# Nanobody variants against an antibiotic biosynthesis monooxygenase

Target, an antibiotic biosynthesis monooxygenase from Alphaproteobacteria (possibly one domain of it): MPILIAGTIDFDPTRAEAAIRDGEPYIEASRREKGCIAYNWALDPLVPGRVHVYEEWEDEPALAGHFRDQSYVSMRDHLGQYGLIKSSVRKYRCDAVASVYDSKGVPRPDFQAEGE

Starting nanobody (VHH): QVQLQESGGGLVQAGGSLRLSCTTSGFPSDLLALSWFRQAPGEEREFVGAINLFLLTTDYADSVKGRFTISRDNAKNTFYLQMNSLKTEDTAVYYCAASEKYIEDLRDESKYDYWGQGTQVTVSS

The target site combined a strand running from Ile85 to Arg90, the preceding loop residue Leu84, and a helical stretch from Arg76 to Gly80. In the starting design, CDR1 lay against the strand, CDR2 faced the helix, and CDR3 met target Leu84 and Ile85. Residues are numbered sequentially along each chain, not by an antibody scheme. Every structure and binding outcome here was computed, and none was measured.

## 1. p.Asp30Thr

Binder Asp30 in CDR1 rested against target Ser87 and Ser88, hydrogen-bonding to Ser87 through both backbone and side chain. It also bonded to the Val89 backbone and formed a salt bridge with Arg90. With threonine there, the variant ranked far worse, and the starting design remained the current lead. No reliable binding pose emerged. Threonine is neutral and branches near the backbone, so it probably could not reproduce the carboxylate's bonds.

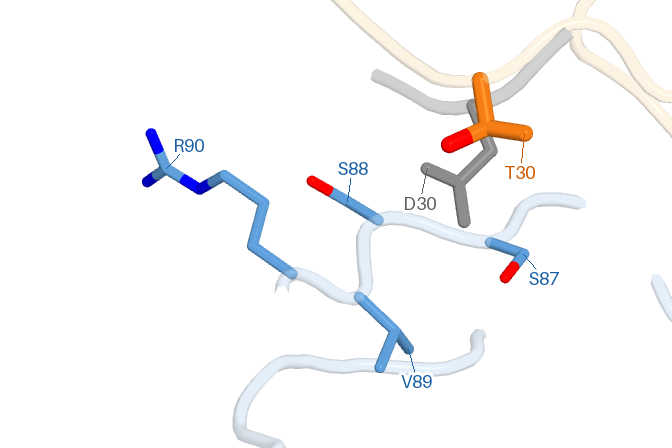
Binder p.Asp30Thr beside target Ser87 to Arg90, with the old side chain gray, the new one orange and target residues blue. Throughout, dashed lines are the polar contacts of just the one model drawn; the discussion ignores those that don't recur across predictions.

## 2. p.Asp30Asn

The same aspartate, bonded to target Ser87, Val89 and Arg90, became its amide counterpart. This change was predicted to diminish binding sharply, and the nanobody could not be placed with confidence. Asparagine has nearly the same shape, which suggested that the negative charge or the carboxylate's ability to accept hydrogen bonds mattered.

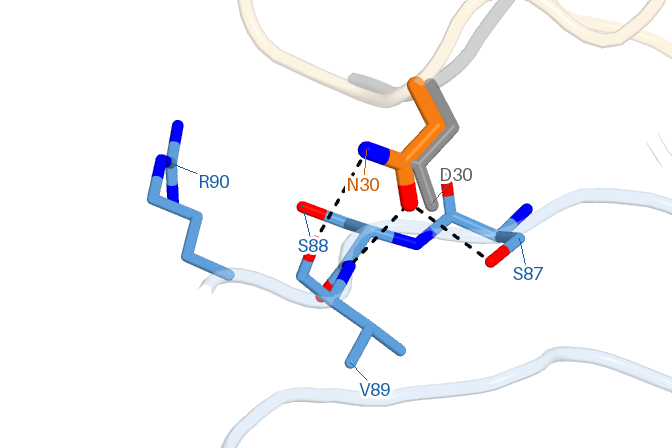
Binder p.Asp30Asn with target Ser87, Ser88, Val89 and Arg90.

## 3. p.Tyr102Val

In CDR3, binder Tyr102 lay against target Leu84 and Ile85 and shared a backbone-to-backbone hydrogen bond with Ile85. The valine variant was far less likely to bind, by the model, and was dropped. It gave no dependable pose. Valine can make the same backbone bond in principle, so the missing aromatic surface was the likelier cause.

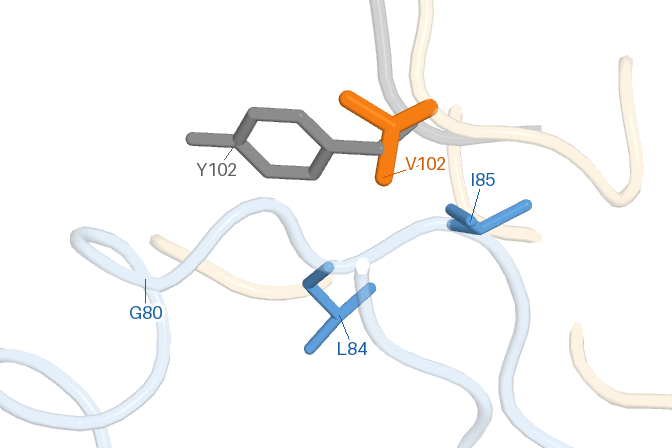
Binder p.Tyr102Val with target Gly80, Leu84 and Ile85.

## 4. p.Asp30Tyr

Tyrosine replaced binder Asp30, which contacted the target strand from Ser87 to Arg90. The result ranked far worse than the current lead, and the arrangement of the complex was uncertain. A bulky, neutral ring was presumably a poor match for polar groups that had accommodated a short acid.

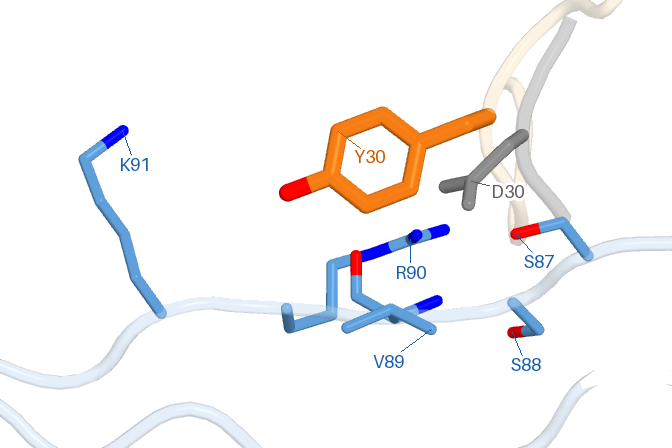
Binder p.Asp30Tyr, laid onto the earlier design's pose, with target Ser87 to Lys91.

## 5. p.Lys101Ile

Binder Lys101 in CDR3 only grazed target Ile85 and Lys86. Isoleucine was predicted to boost binding, and this variant became the current lead. The new side chain settled against target Lys86. The change may have relieved repulsion between the lysines while offering a nonpolar surface to the hydrocarbon stem of Lys86.

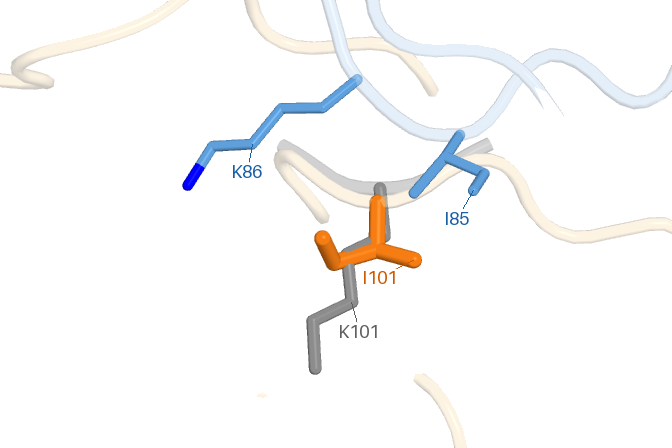
Binder p.Lys101Ile with target Ile85 and Lys86.

## 6. p.Phe54Tyr

In the current lead, binder Phe54 in CDR2 nestled against target Arg76, Leu79, Gly80 and Leu84, and its backbone hydrogen-bonded to Arg76. The tyrosine variant was predicted to bind worse and was not kept. It gained a hydrogen bond to the Arg76 backbone but lost contact with Leu79. Satisfying the hydroxyl may have drawn the ring away from more valuable hydrophobic packing.

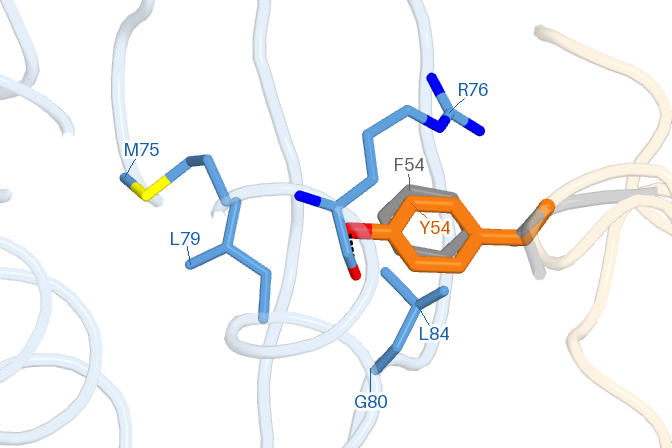
Binder p.Phe54Tyr with target Met75, Arg76, Leu79, Gly80 and Leu84.

## 7. p.Arg107Ser

Binder Arg107 in CDR3 had no persistent contact with the target. Changing it to serine was predicted to be harmless but brought no gain, so the current lead stood. Serine made no lasting contact either, consistent with a position outside the interface.

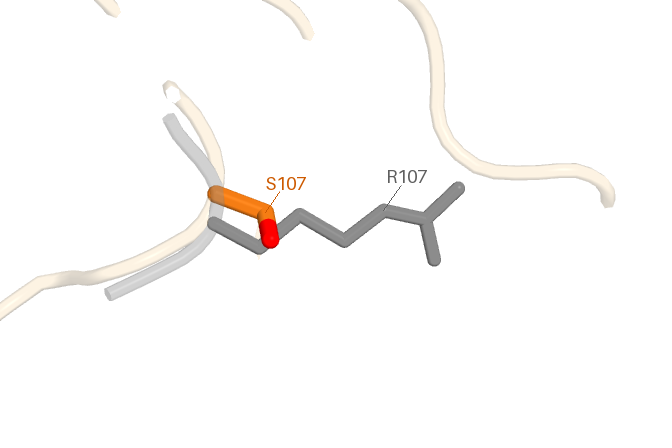
Binder p.Arg107Ser, with no target residue near enough to draw.

## 8. p.Tyr102Phe

This change removed the hydroxyl from binder Tyr102, the neighbor of target Leu84 and Ile85. The variant ranked about the same and was not carried forward. Phenylalanine preserved the packing and the backbone bond to Ile85, suggesting that the ring mattered more than the hydroxyl. Elsewhere, backbone hydrogen bonds from binder Pro28 to target Arg90 and from binder Phe54 to target Arg76 disappeared without evident cost.

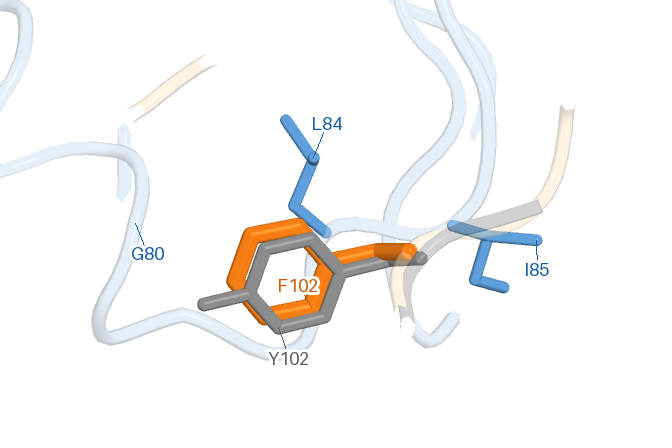
Binder p.Tyr102Phe with target Gly80, Leu84 and Ile85.

## 9. p.Leu53Phe

Binder Leu53 in CDR2 made only marginal contact with target Arg76. Phenylalanine here was predicted to be very harmful, and leucine stayed. The new residue's backbone did hydrogen-bond to Arg76, so the contacts did not explain the loss.

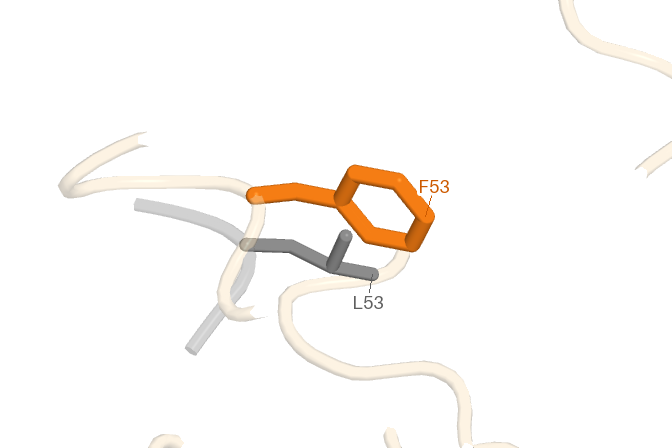
Binder p.Leu53Phe, with no target residue close enough to be shown.

## 10. p.Leu32Asp

In CDR1, binder Leu32 leaned on target Lys86. The aspartate variant ranked far worse than the current lead and yielded no trustworthy pose. Although an acid can pair with lysine, leucine had probably been covering the nonpolar part of that side chain, where burying a charge would be costly.

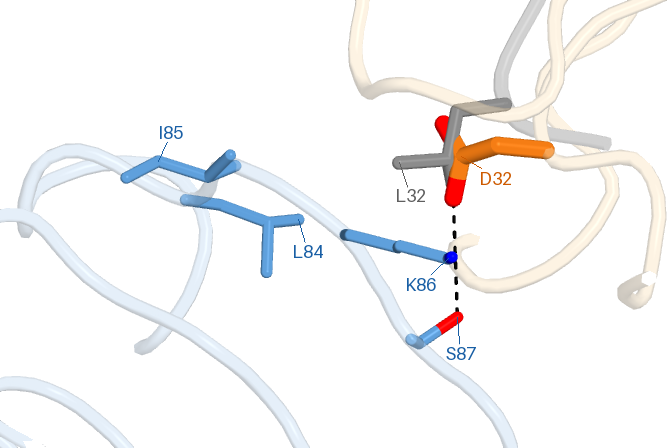
Binder p.Leu32Asp with target Leu84, Ile85, Lys86 and Ser87.

## 11. p.Asp30Met

Methionine took the place of binder Asp30, the polar partner of target Ser87, Val89 and Arg90. By the model, binding became much less likely, and the change was discarded. No convincing complex was predicted. Methionine is flexible, but its thioether is a weak hydrogen-bond acceptor and presumably could not stand in for the carboxylate.

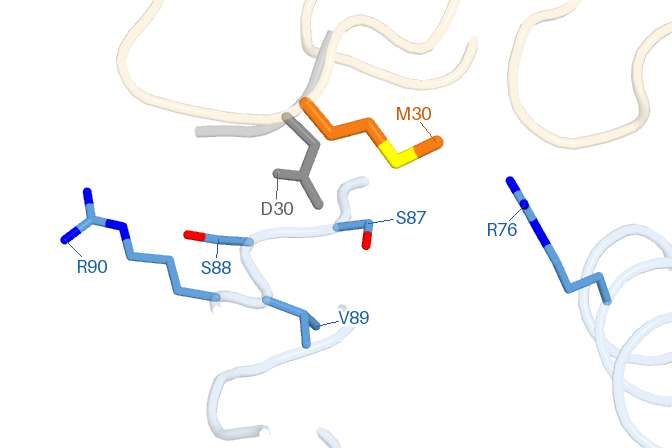
Binder p.Asp30Met with target Arg76 and Ser87 to Arg90.

## 12. p.Tyr102Trp

Binder Tyr102, which touched target Leu84 and Ile85, became tryptophan. The variant ranked better and took over as the current lead, retaining Ile101. Trp102 kept the same packing partners and the backbone bond to Ile85. Its broader ring may have covered this hydrophobic patch more fully, in keeping with the results for valine and phenylalanine. The gain came despite the loss of the salt bridge from binder Asp30 to target Arg90 and the backbone bond from binder Phe54 to target Arg76.

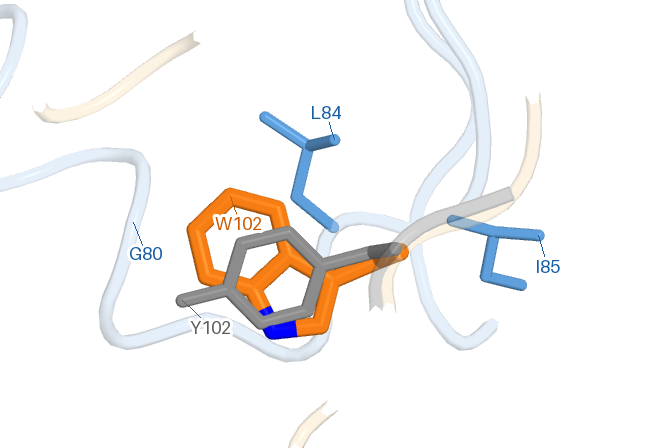
Binder p.Tyr102Trp with target Gly80, Leu84 and Ile85.

## 13. p.Ile101Trp

Binder Ile101 sat against target Lys86. Tryptophan left predicted binding essentially unchanged, so isoleucine was retained. Trp101 touched Ile85 as well as Lys86. Once a hydrophobic residue had replaced the original lysine, extra bulk apparently added little.

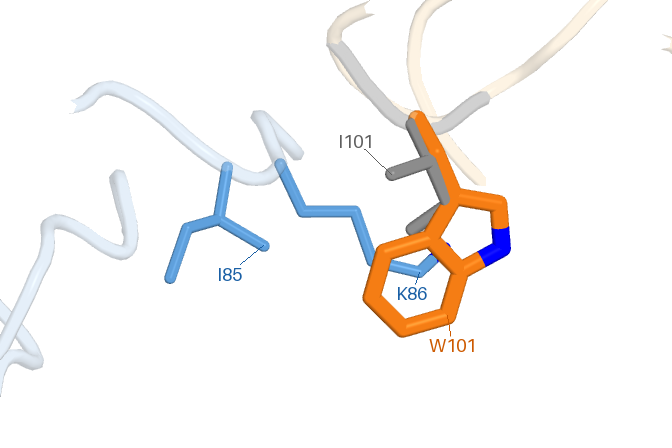
Binder p.Ile101Trp with target Ile85 and Lys86.

## 14. p.Asp30Gly

In the current lead, binder Asp30 still touched target Ser87 and Ser88 and hydrogen-bonded to Ser87 and the Val89 backbone. The glycine variant was predicted to bind far worse and was set aside. Its position on the target could not be established. Because the Arg90 salt bridge was already absent, the loss pointed to the side chain's hydrogen bonds, though added loop flexibility may also have contributed.

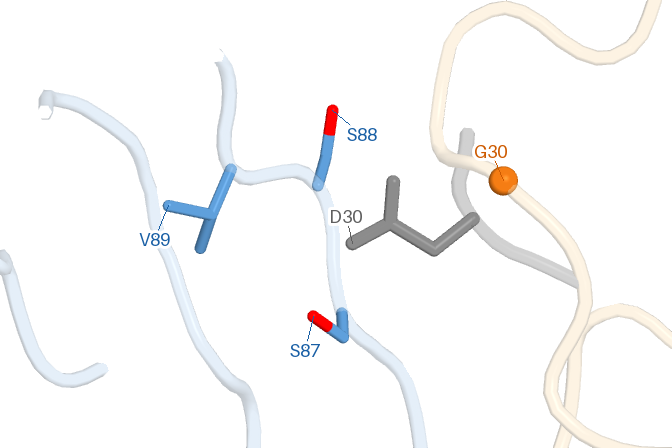
Binder p.Asp30Gly, laid onto the earlier design's pose, with target Ser87, Ser88 and Val89.

## 15. p.Phe54Trp

Binder Phe54 now lay against target Arg76, Leu79 and Leu84. Tryptophan was predicted to be helpful, and the variant became the current lead. Trp54 kept those contacts and reached Ile9 on a target strand. Its backbone hydrogen-bonded to Arg76, and its side chain bonded to the Arg76 backbone. Tyrosine had made such bonds too, so keeping Leu79 while adding Ile9 was the more plausible source of the gain.

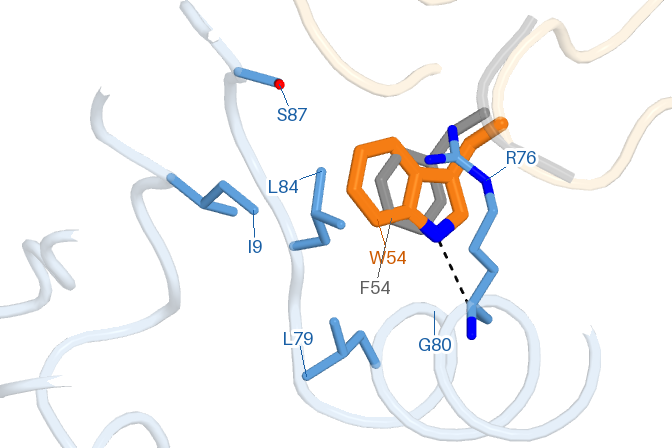
Binder p.Phe54Trp with target Ile9, Arg76, Leu79, Gly80, Leu84 and Ser87.

## The final design

The best design was p.Phe54Trp + p.Lys101Ile + p.Tyr102Trp. It ranked far better than the starting nanobody, and its interface was predicted with confidence.

Final sequence: QVQLQESGGGLVQAGGSLRLSCTTSGFPSDLLALSWFRQAPGEEREFVGAINLWLLTTDYADSVKGRFTISRDNAKNTFYLQMNSLKTEDTAVYYCAASEIWIEDLRDESKYDYWGQGTQVTVSS

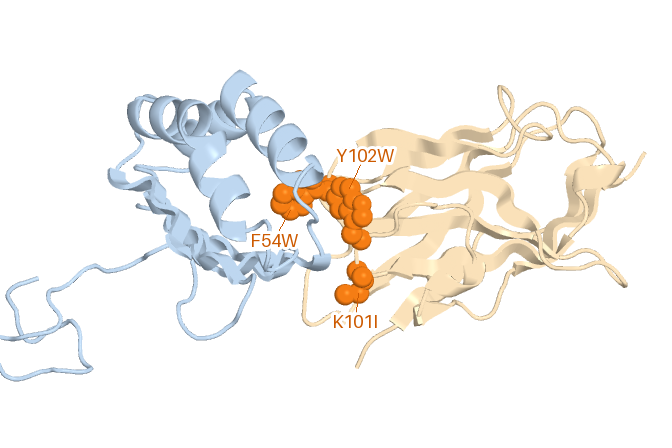
The whole final complex, with the target pale blue, the binder pale orange, and the changed side chains Trp54, Ile101 and Trp102 as orange spheres.

## What this target wants from a binder

The predictions favored a precise polar anchor supported by hydrophobic packing. The anchor was binder Asp30, hydrogen-bonded to target Ser87 and the Val89 backbone, while its salt bridge to Arg90 appeared dispensable.

Large aromatic side chains were favored at binder positions 54 and 102, with tryptophan the best tried at each. Trp54 met target Ile9, Arg76, Leu79 and Leu84. Trp102 covered Gly80, Leu84 and Ile85 in the final complex and paired with the Ile85 backbone. Beside target Lys86, the predictions preferred nonpolar binder residues: leucine at 32 and isoleucine at 101, where tryptophan did about as well.

For the binder, the predictions argued against replacing Asp30, even with asparagine, and against aspartate at 32, phenylalanine at 53, tyrosine at 54 or valine at 102. An added hydrogen bond or a seemingly complementary charge was not enough by itself to improve predicted binding.